Mutational analysis of a nanobody modelled against bacterial methylated-DNA--protein-cysteine methyltransferase

The target is a bacterial methylated-DNA--protein-cysteine methyltransferase: MQYTAHYNSPFGSMTLASDGTALVGLWFDGQKYFAATLEEEHKQKSLPVFQETCRWLDLYFSGKKPDFLPSLAPKATPFRQKVWDVLLSIPYGETITYGEIARRIGMEKAAHAVGGAVAHNPISVIVPCHRVVGTSGSLTGYADGIDKKVQLLTLEGVDMTQFFMP

The starting binder is a nanobody, numbered sequentially and not by an antibody scheme: QVQLVESGGGLVQAGGSLRLSCGASGTTFIAIDMGWYRQASGKQRELVASILLTGIAKYADSVKGRFTISRDNAKNTVYLQMNSLKPEDTAVYYCKALLREGSGIYAYWGQGTQVTVSS

This is the structural model for those sequences.
């Protein structure tokens, strides 16, 4: 049984999902792959993990770096889990490339597959797939559109003049 | 051509107030981010406050509670209300705007406006 909640962010409305104790999903409403990992059987419920997640989001969207992390349990293959673990290691206000992720997981030739895993990230913002860019400074894309990626990176203080929109 | 025009600087006694404004012209895009930086004599330029097109603002710790940044997206204009000014706030204040131009993202700077706070 999974549970859901709603959050109104300054950058758009969001949906949260939980297994009861940990966050399993966080999406901008209408993004690519919205709720793709959400189980068919689910219902709205107030949960401590949602309260903690909303507190995290409140801090983040106020322009602050949260110093804690809600419990996360995204359902993933071992490959995707390795990729998302690298995403979680990307510091606030920094970026890395798809190739660098591939190198860190020991699969230097897997940049295309890494791109797929990054795109299927079920926990937007908290697992920071928006911090991944192309080698030449291409912003590439984002599940909720490239303008949202620009907004998130700008909020974090990234020097956006080093990047371009494909 | 994109141009940023600042106004509102000047000389004020400690405890006083000033309001800076800066308009971006020469573009059809609403600025992604607008802000104010300052540079005191002999120091590096530092962020004072910035504001996203969504209205989310960030402040340097030294000005929190005293300065308020706001923007008017229709005019592509940013404002800085500076209250309870201190001599330490003396600096040249620069407007910065982050704008899309084609596929690129560019930072534009104003020429600066002097703020002098006398004790």
């Amino acid at each position: 049984m999974q549970y859901t909640a709603h959050y109104n962010s300054p950058f758009g409305s969001m949906t949260l999902a939980s297994d009861g104790t940990a966050l399993v999903g966080l999406w901008f409403d209408g993004q690519k792959y919205f709720a793709a990992t959400l189980e068919e059987e689910h219902k709205q419920k107030s949960l401590p993990v949602f309260q903690e997640t909303c507190r995290w989001l409140d801090l983040y969207f106020s322009g602050k770096k949260p110093d804690f992390l809600p419990s996360l349990a995204p359902k993933a293959t071992p490959f995707r889990q390795k990729v998302w673990d690298v995403l979680l290691s990307i510091p606030y206000g920094e970026t890395i490339t798809y190739g660098e992720i591939a190198r860190r997981i020991g699969m230097e030739k897997a940049a295309h597959a890494v791109g797929g895993a990054v795109a299927h990230n079920p926990i937007s913002v908290i697992v920071p797939c928006h911090r991944v860019v192309g080698t030449s400074g291409s912003l590439t894309g984002y599940a909720d559109g490239i303008d949202k990626k620009v907004q998130l990176l700008t909020l974090e203080g990234v020097d956006m003049t080093q990047f371009f929109m494909p | 051509q994109v141009q940023l025009v600042e106004s509102g600087g000047g000389l004020v006694q400690a405890g006083g107030s000033l309001r800076l404004s800066c308009g971006a012209s020469g573009t059809t895009f609403i600025a992604i981010d607008m802000g104010w930086y300052r540079q005191a004599s002999g120091k590096q330029r530092e962020l004072v406050a910035s504001i996203l097109l969504t209205g989310i603002a960030k402040y340097a710790d030294s000005v929190k509670g005293r300065f308020t940044i706001s923007r008017d997206n229709a005019k592509n204009t940013v404002y800085l209300q500076m209250n309870s000014l201190k001599p330490e706030d003396t600096a040249v204040y620069y407007c910065k705007a982050l704008l899309r131009e084609g596929s690129g993202i560019y930072a534009y700077w104003g020429q600066g406006t002097q703020v002098t706070v006398s004790s």

All structures are predicted, and every effect comes from comparing computed interfaces, not from measurement.

Design 1 introduces Leu53Asn in the binder's CDR2, where the leucine only grazes target Gln151. Upon this mutation, the complex is predicted to form far less readily than with the starting sequence, which remains the working design. The variant cannot be placed reliably on the target. So marginal a contact does not explain the loss, although leucine may help to shape the loop.

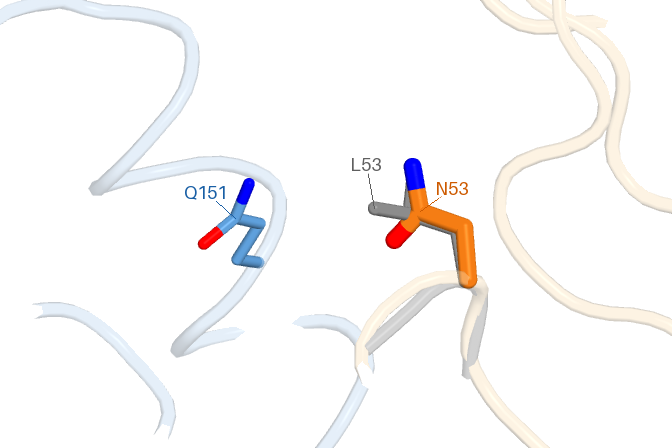
Leu53Asn laid onto the earlier pose near target Gln151, with the old side chain in gray, the new one in orange and the target residue in blue. The close-ups each come from a single predicted structure, whose polar contacts are dashed; the description keeps to bonds found in a majority of the models.

Design 2 carries Ile56Tyr, replacing a CDR2 side chain that rests against target Pro10, Phe11 and Phe61. This binder is expected to engage the target far less tightly than the working design does, and it is set aside. No dependable binding mode emerges. The nonpolar patch probably accommodates a compact aliphatic group better than a long ring with a polar hydroxyl.

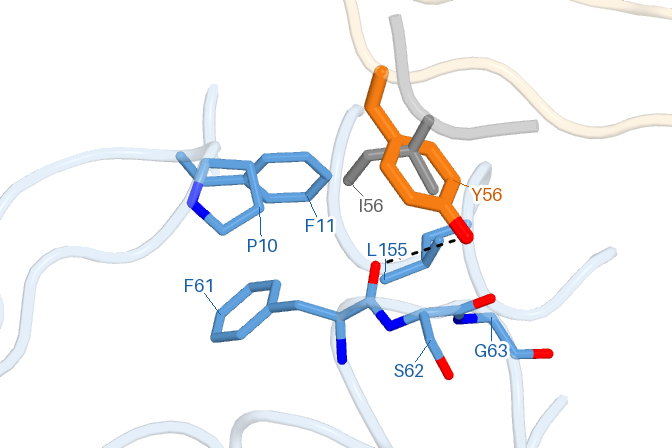
Ile56Tyr with target Pro10, Phe11, Phe61 and Leu155.

In design 3, Thr54Val alters a CDR2 residue lying against target Phe11. The modelled interaction gains strength, and this variant becomes the working design. Val54 keeps the Phe11 contact, while binder Ile56 now reaches target Leu155 and binder Leu52 parts from Phe11. Valine has nearly the shape of threonine, with a methyl in place of the hydroxyl, so the gain likely reflects a better match to the nonpolar ring.

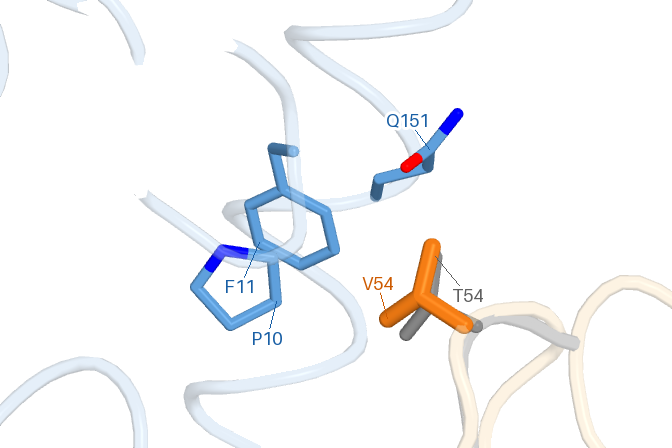
Thr54Val with target Pro10, Phe11 and Gln151.

Design 4 combines Leu99Ile + Ala107Asp in CDR3. Leu99 has no persistent contact with the target, and Ala107 just brushes target Thr161. The computed verdict is improved binding, and both mutations enter the working design. Ile99 and Asp107 touch the target no more than their predecessors did. Elsewhere, the backbones of binder Leu53 and Val54 gain hydrogen bonds to target Gln151, and binder Ile105 loses contact with target Val150. The nanobody may have settled a little differently, but neither mutation can be credited alone.

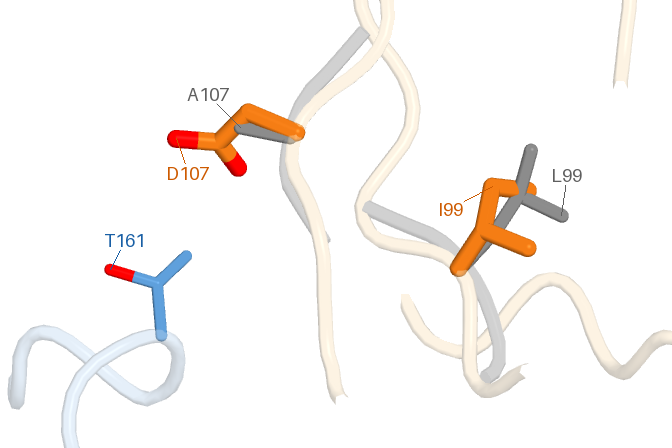
Leu99Ile + Ala107Asp with target Thr161.

Design 5 reverses a CDR3 charge with Glu101Arg, at a position that makes no consistent contact with the target. The predicted complex forms far less readily, so the working design is kept. The variant has no trustworthy placement, and the contacts offer no explanation. An effect on loop conformation or local charge balance is possible.

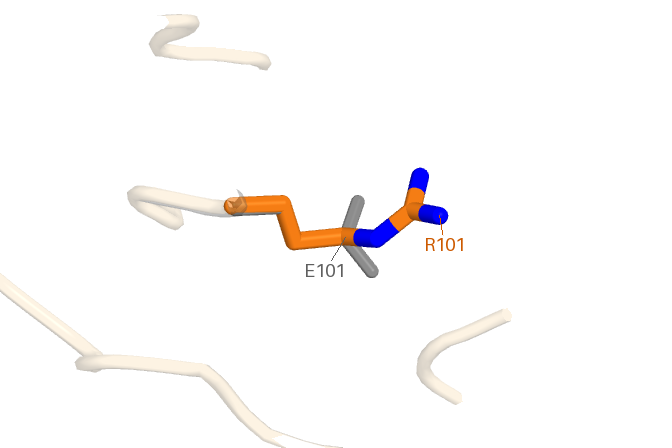
Glu101Arg laid onto the earlier pose, with no target residue close enough to be drawn.

Design 6 pairs Asp33Thr + Val54Pro. Asp33 in CDR1 leans on target Thr154, while Val54 touches target Pro10 and Phe11 and hydrogen-bonds to Gln151 through its backbone. The binder bearing both is modelled as engaging far less tightly than the working design, and it is dropped. Its position on the target is uncertain. Proline lacks an amide hydrogen and restricts the backbone, which could disrupt the Gln151 bond, though Asp33Thr may also contribute.

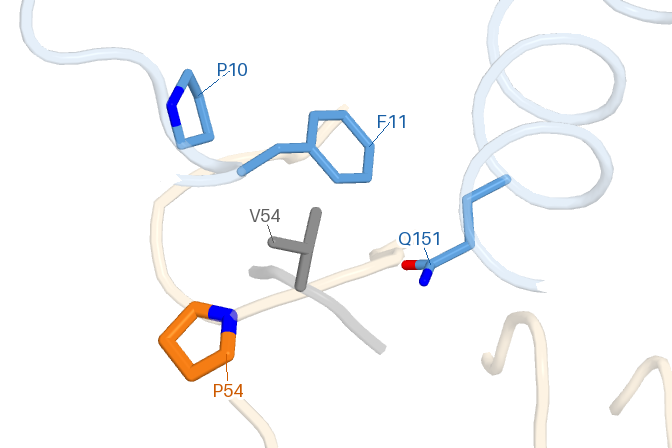
Val54Pro laid onto the earlier pose, with target Pro10, Phe11 and Gln151.

Design 7 contains Val54Tyr + Arg100Ser. It replaces the same valine beside target Pro10, Phe11 and Gln151, along with a CDR3 arginine that forms a salt bridge to target Asp147 and lies against Met165. The predicted interaction loses much of its strength, and the working design stands. No reliable complex is obtained. Tyrosine may crowd the CDR2 site, and serine is probably too short to reach either partner of the arginine.

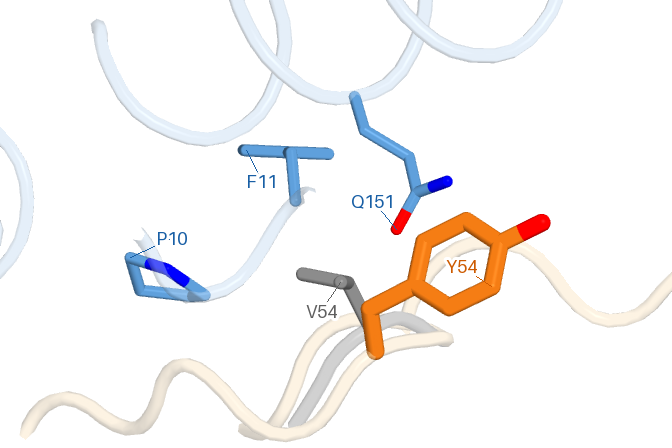
Val54Tyr laid onto the earlier pose, with target Pro10, Phe11 and Gln151.

Design 8 places two histidines in CDR3 through Leu98His + Tyr106His. Leu98 sits against target Met160, whereas Tyr106 only skims target Thr161. The prediction is greatly reduced binding, and neither mutation is retained. The variant finds no well-defined orientation. A polar imidazole is plausibly a poorer partner for methionine than leucine is, but the two effects cannot be separated.

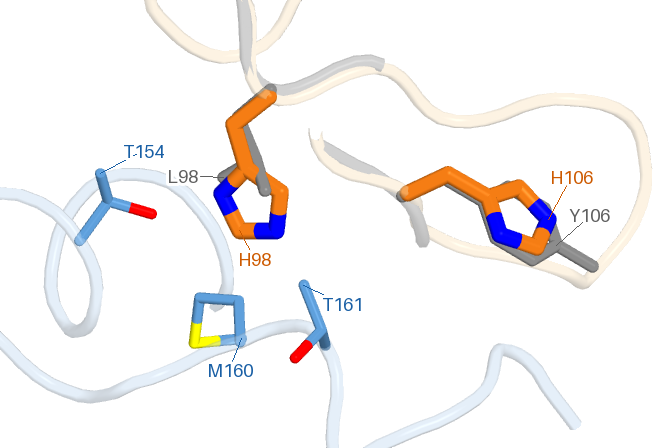
Leu98His + Tyr106His laid onto the earlier pose, with target Thr154, Met160 and Thr161.

Design 9 alters CDR3 with Arg100Ile + Glu101Arg + Ser103Arg. Arg100 pairs with target Asp147 and touches Met165, Glu101 has no regular partner, and Ser103 shares a backbone-to-backbone hydrogen bond with target Met165. With these mutations the complex is expected to form more readily, and all three join the working design.

Ile100 gives up the salt bridge but contacts target Val150 as well as Met165, and binder Ile32 gains contact with target Gln151. Arg103 preserves the backbone bond, while Arg101 still has no regular partner. Nonpolar packing at position 100 may outweigh the lost ion pair, although no variant isolates it. Glu101Arg was strongly unfavorable alone in design 5, so its effect appears to depend on its neighbors, perhaps on whether another arginine is adjacent.

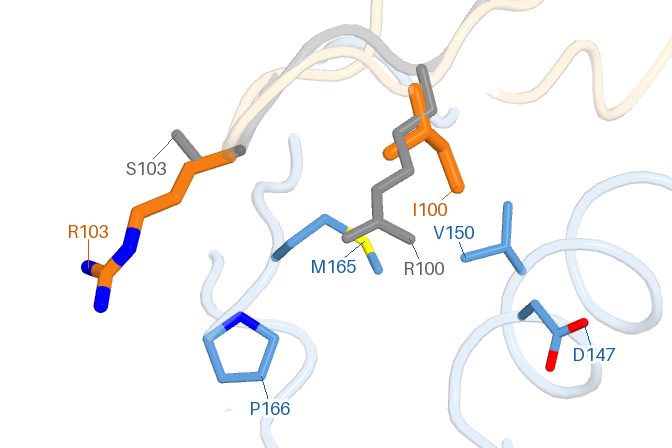
Arg100Ile + Ser103Arg with target Asp147, Val150, Met165 and Pro166.

Design 10 shortens three side chains with Ile100Val + Arg103Ser + Ile105Ala. Ile100 contacts target Val150 and Met165, Arg103 bonds to the Met165 backbone, and Ile105 rests on target Met160. This binder is predicted to hold the target far less tightly than the working design does, and it is discarded. It cannot be positioned with confidence. Because serine supported the backbone bond in earlier designs, the loss of nonpolar bulk at positions 100 and 105 seems the likelier cause.

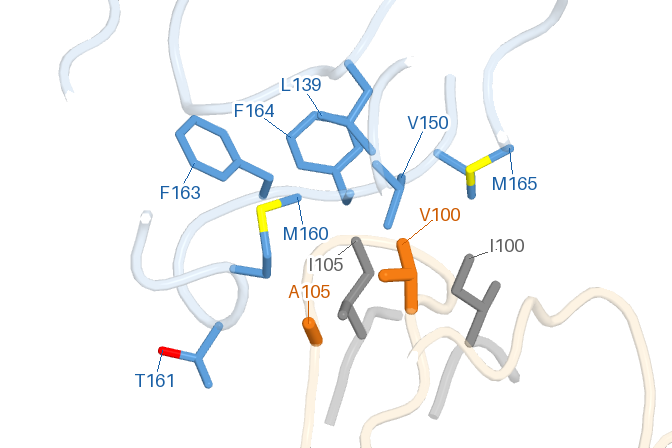
Ile100Val + Ile105Ala with target residues including Val150, Met160 and Met165.

Design 11 comprises Val54Leu + Ile100Val + Asp107Ser. Val54 now lies against target Pro10, Phe11 and Gln151, Ile100 spans target Val150 and Met165, and Asp107 scarcely reaches target Thr161. The computed interaction weakens sharply against the working design, which is retained. Leu54 keeps Phe11 and Gln151, including the backbone bond, but loses Pro10, and Val100 no longer reaches Val150. Binder Leu52 regains Phe11, while binder Leu53 stops packing against Gln151. A single methylene more or less may be enough to spoil the fit at these sites, though Asp107Ser could share responsibility.

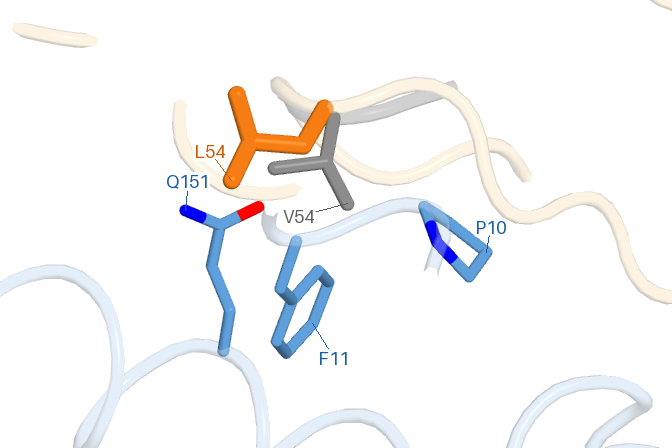
Val54Leu with target Pro10, Phe11 and Gln151.

Design 12 spans all three loops with Ile32Tyr + Leu52Gly + Arg103Ile. Ile32 touches target Val150 and Gln151, Leu52 covers target Gln151, Thr154 and Leu155, and Arg103 makes the backbone bond to target Met165. The modelled verdict is much weaker binding, leaving the working design unchanged.

Tyr32 keeps both partners and adds packing and a hydrogen bond with target Asp147. Ile103 retains the backbone bond, and binder Ile105 picks up target Phe163 and Phe164. However, Gly52 makes no lasting contact, binder Asp33 leaves Thr154, and both CDR2 backbone bonds to Gln151 disappear. The new contacts apparently cannot make up for a loosened hold on the target helix, plausibly caused by removing the leucine.

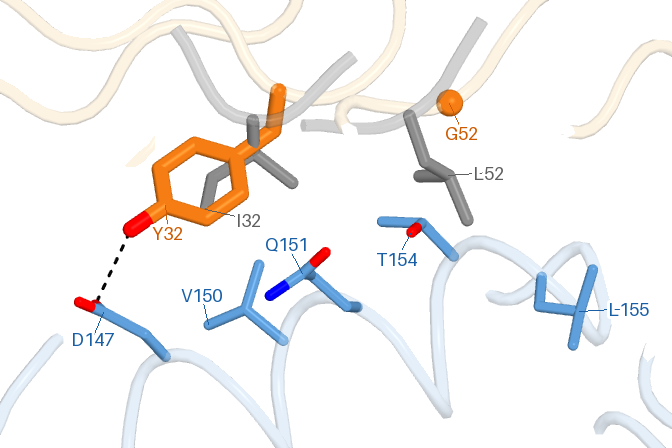
Ile32Tyr + Leu52Gly with target Asp147, Val150, Gln151, Thr154 and Leu155.

Design 13 carries Val54Asp + Arg103Tyr + Ile105Asn. Val54 adjoins target Pro10, Phe11 and Gln151, Arg103 pairs with the backbone of target Met165, and Ile105 meets target Met160. The complex is computed to form far less readily, and the mutations are not carried forward. No convincing bound arrangement results. Aspartate and asparagine would bring charged or polar groups against nonpolar surfaces, probably shedding water without gaining hydrogen bonds in return. The part played by Tyr103 is unresolved.

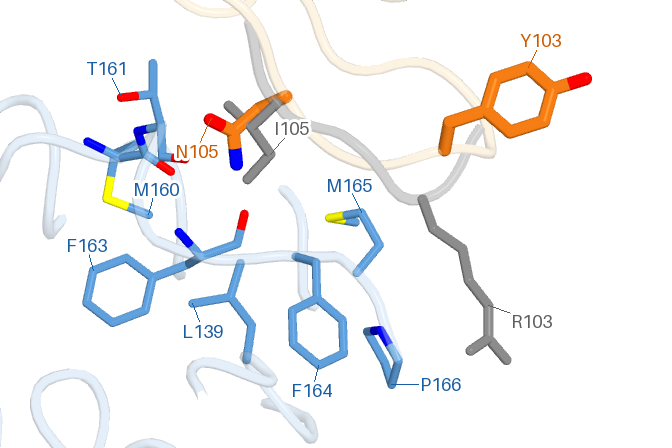
Arg103Tyr + Ile105Asn laid onto the earlier pose, with target residues including Met160, Phe163, Phe164 and Met165.

Design 14 introduces Val54Ala + Ile100Lys, replacing the valine at target Pro10, Phe11 and Gln151 and the isoleucine at target Val150 and Met165. The resulting binder is expected to engage far less tightly than the working design, which stays in place. Ala54 retains only Phe11. Lys100 touches Met165 and restores a salt bridge to target Asp147, but misses Val150. Binder Ile32 and Leu52 lose their packing against Gln151, and binder Leu53 loses its backbone bond to it. In keeping with design 9, the ion pair seems a poor substitute for close packing.

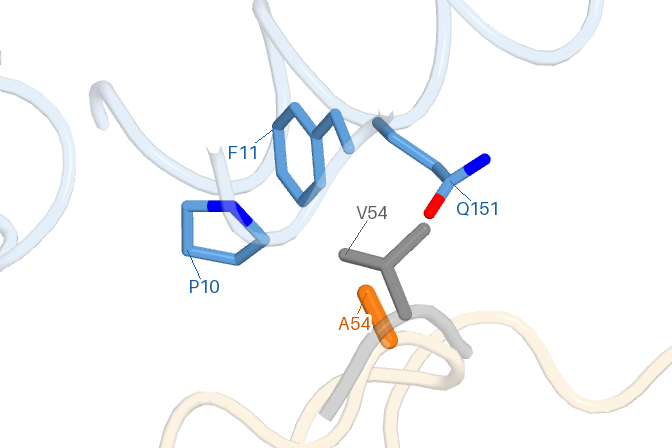
Val54Ala with target Pro10, Phe11 and Gln151.

Design 15 combines Leu52Tyr + Gly102Pro. Leu52 fits against target Gln151, Thr154 and Leu155, and Gly102 in CDR3 lightly touches target Met165. The modelled interaction is far weaker than that of the working design, and the variant is set aside. Its binding mode is undetermined. Tyrosine may be too large for the space beside the helix, and proline may forbid a loop conformation that glycine allows.

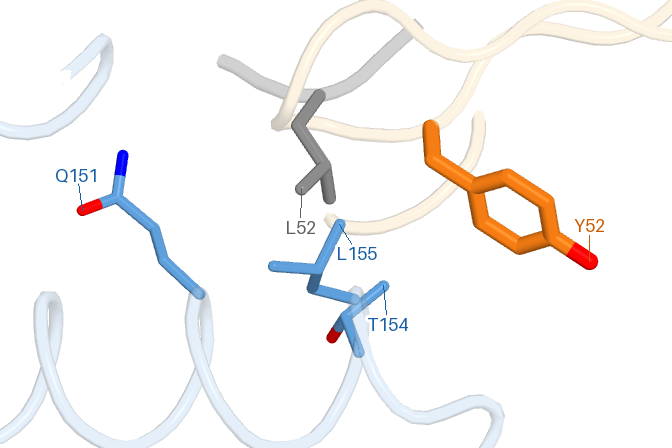
Leu52Tyr with target Gln151, Thr154 and Leu155.

Design 16 makes the single mutation Leu52Asp at that same contact with target Gln151, Thr154 and Leu155. The predicted verdict is greatly reduced binding, so the working design keeps its leucine. No credible placement is found. Here the loss belongs to position 52 alone, probably because a short, charged side chain cannot replace leucine's nonpolar packing along the helix.

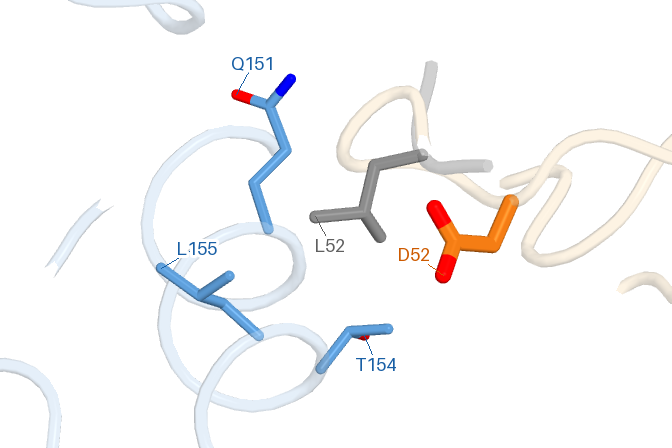
Leu52Asp with target Gln151, Thr154 and Leu155.

Design 17 pairs Val54Phe + Tyr106Glu. Val54 contacts target Pro10, Phe11 and Gln151, with a backbone bond to the glutamine, and Tyr106 grazes target Thr161. Upon these mutations, the predicted complex forms far less readily, and the working design is retained. Phe54 touches the same residues, Glu106 remains marginal, and binder Ile105 gains target Phe164. Yet Gln151 loses both CDR2 backbone bonds and its contact with binder Leu52. The larger ring may prop the loop away from the helix, although an effect of Glu106 cannot be excluded.

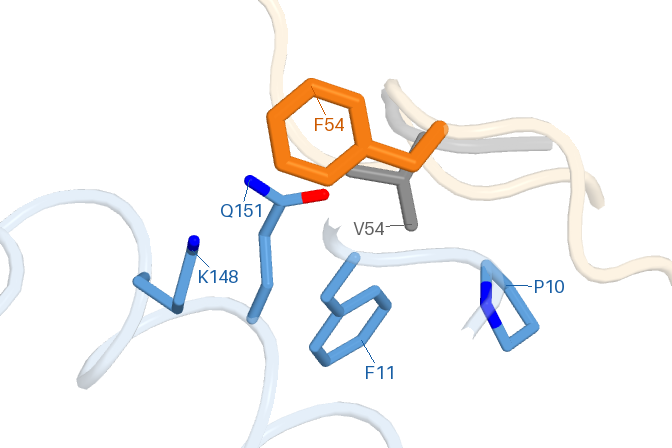
Val54Phe with target Pro10, Phe11, Lys148 and Gln151.

The best design overall is design 9, which carries Thr54Val + Leu99Ile + Arg100Ile + Glu101Arg + Ser103Arg + Ala107Asp. Its interface is modelled with confidence, and it is predicted to bind far better than the starting nanobody. Its sequence is: QVQLVESGGGLVQAGGSLRLSCGASGTTFIAIDMGWYRQASGKQRELVASILLVGIAKYADSVKGRFTISRDNAKNTVYLQMNSLKPEDTAVYYCKALIIRGRGIYDYWGQGTQVTVSS

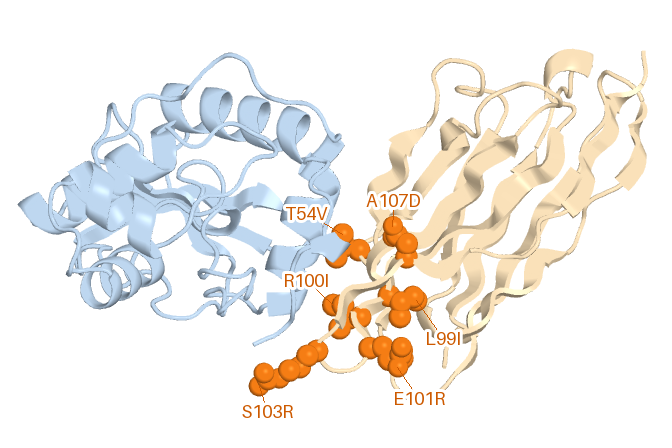
The whole final complex, with the target in pale blue, the binder in pale orange and the side chains that differ from the start as orange spheres.

Against this target, the predictions favor closely fitted aliphatic side chains around the helix bearing Val150, Gln151, Thr154 and Leu155. In the binder's CDR2, they favor leucine at 52 against that helix, with valine at 54 and isoleucine at 56 against target Pro10 and Phe11. The backbones of 53 and 54 are best kept within hydrogen-bonding reach of target Gln151. Binder Ile32 and Asp33 also contact the helix, though neither was varied alone.

In CDR3, the favored arrangement has isoleucine at 100 spanning target Val150 and Met165, with nonpolar Leu98 and Ile105 against target Met160. Binder position 103 bonds to Met165 through its backbone, and does so as serine, arginine or isoleucine.

The predictions disfavor aspartate at binder position 52, asparagine at 53, tyrosine at 56, and arginine at 101 without the accompanying loop mutations. Less certainly, because the evidence comes from combined mutations, they disfavor resizing 52 or 54, placing proline or a charge at 54, and using shorter or polar side chains at 98, 100 or 105. They also give no support to trading packing on the helix for a polar contact with target Asp147.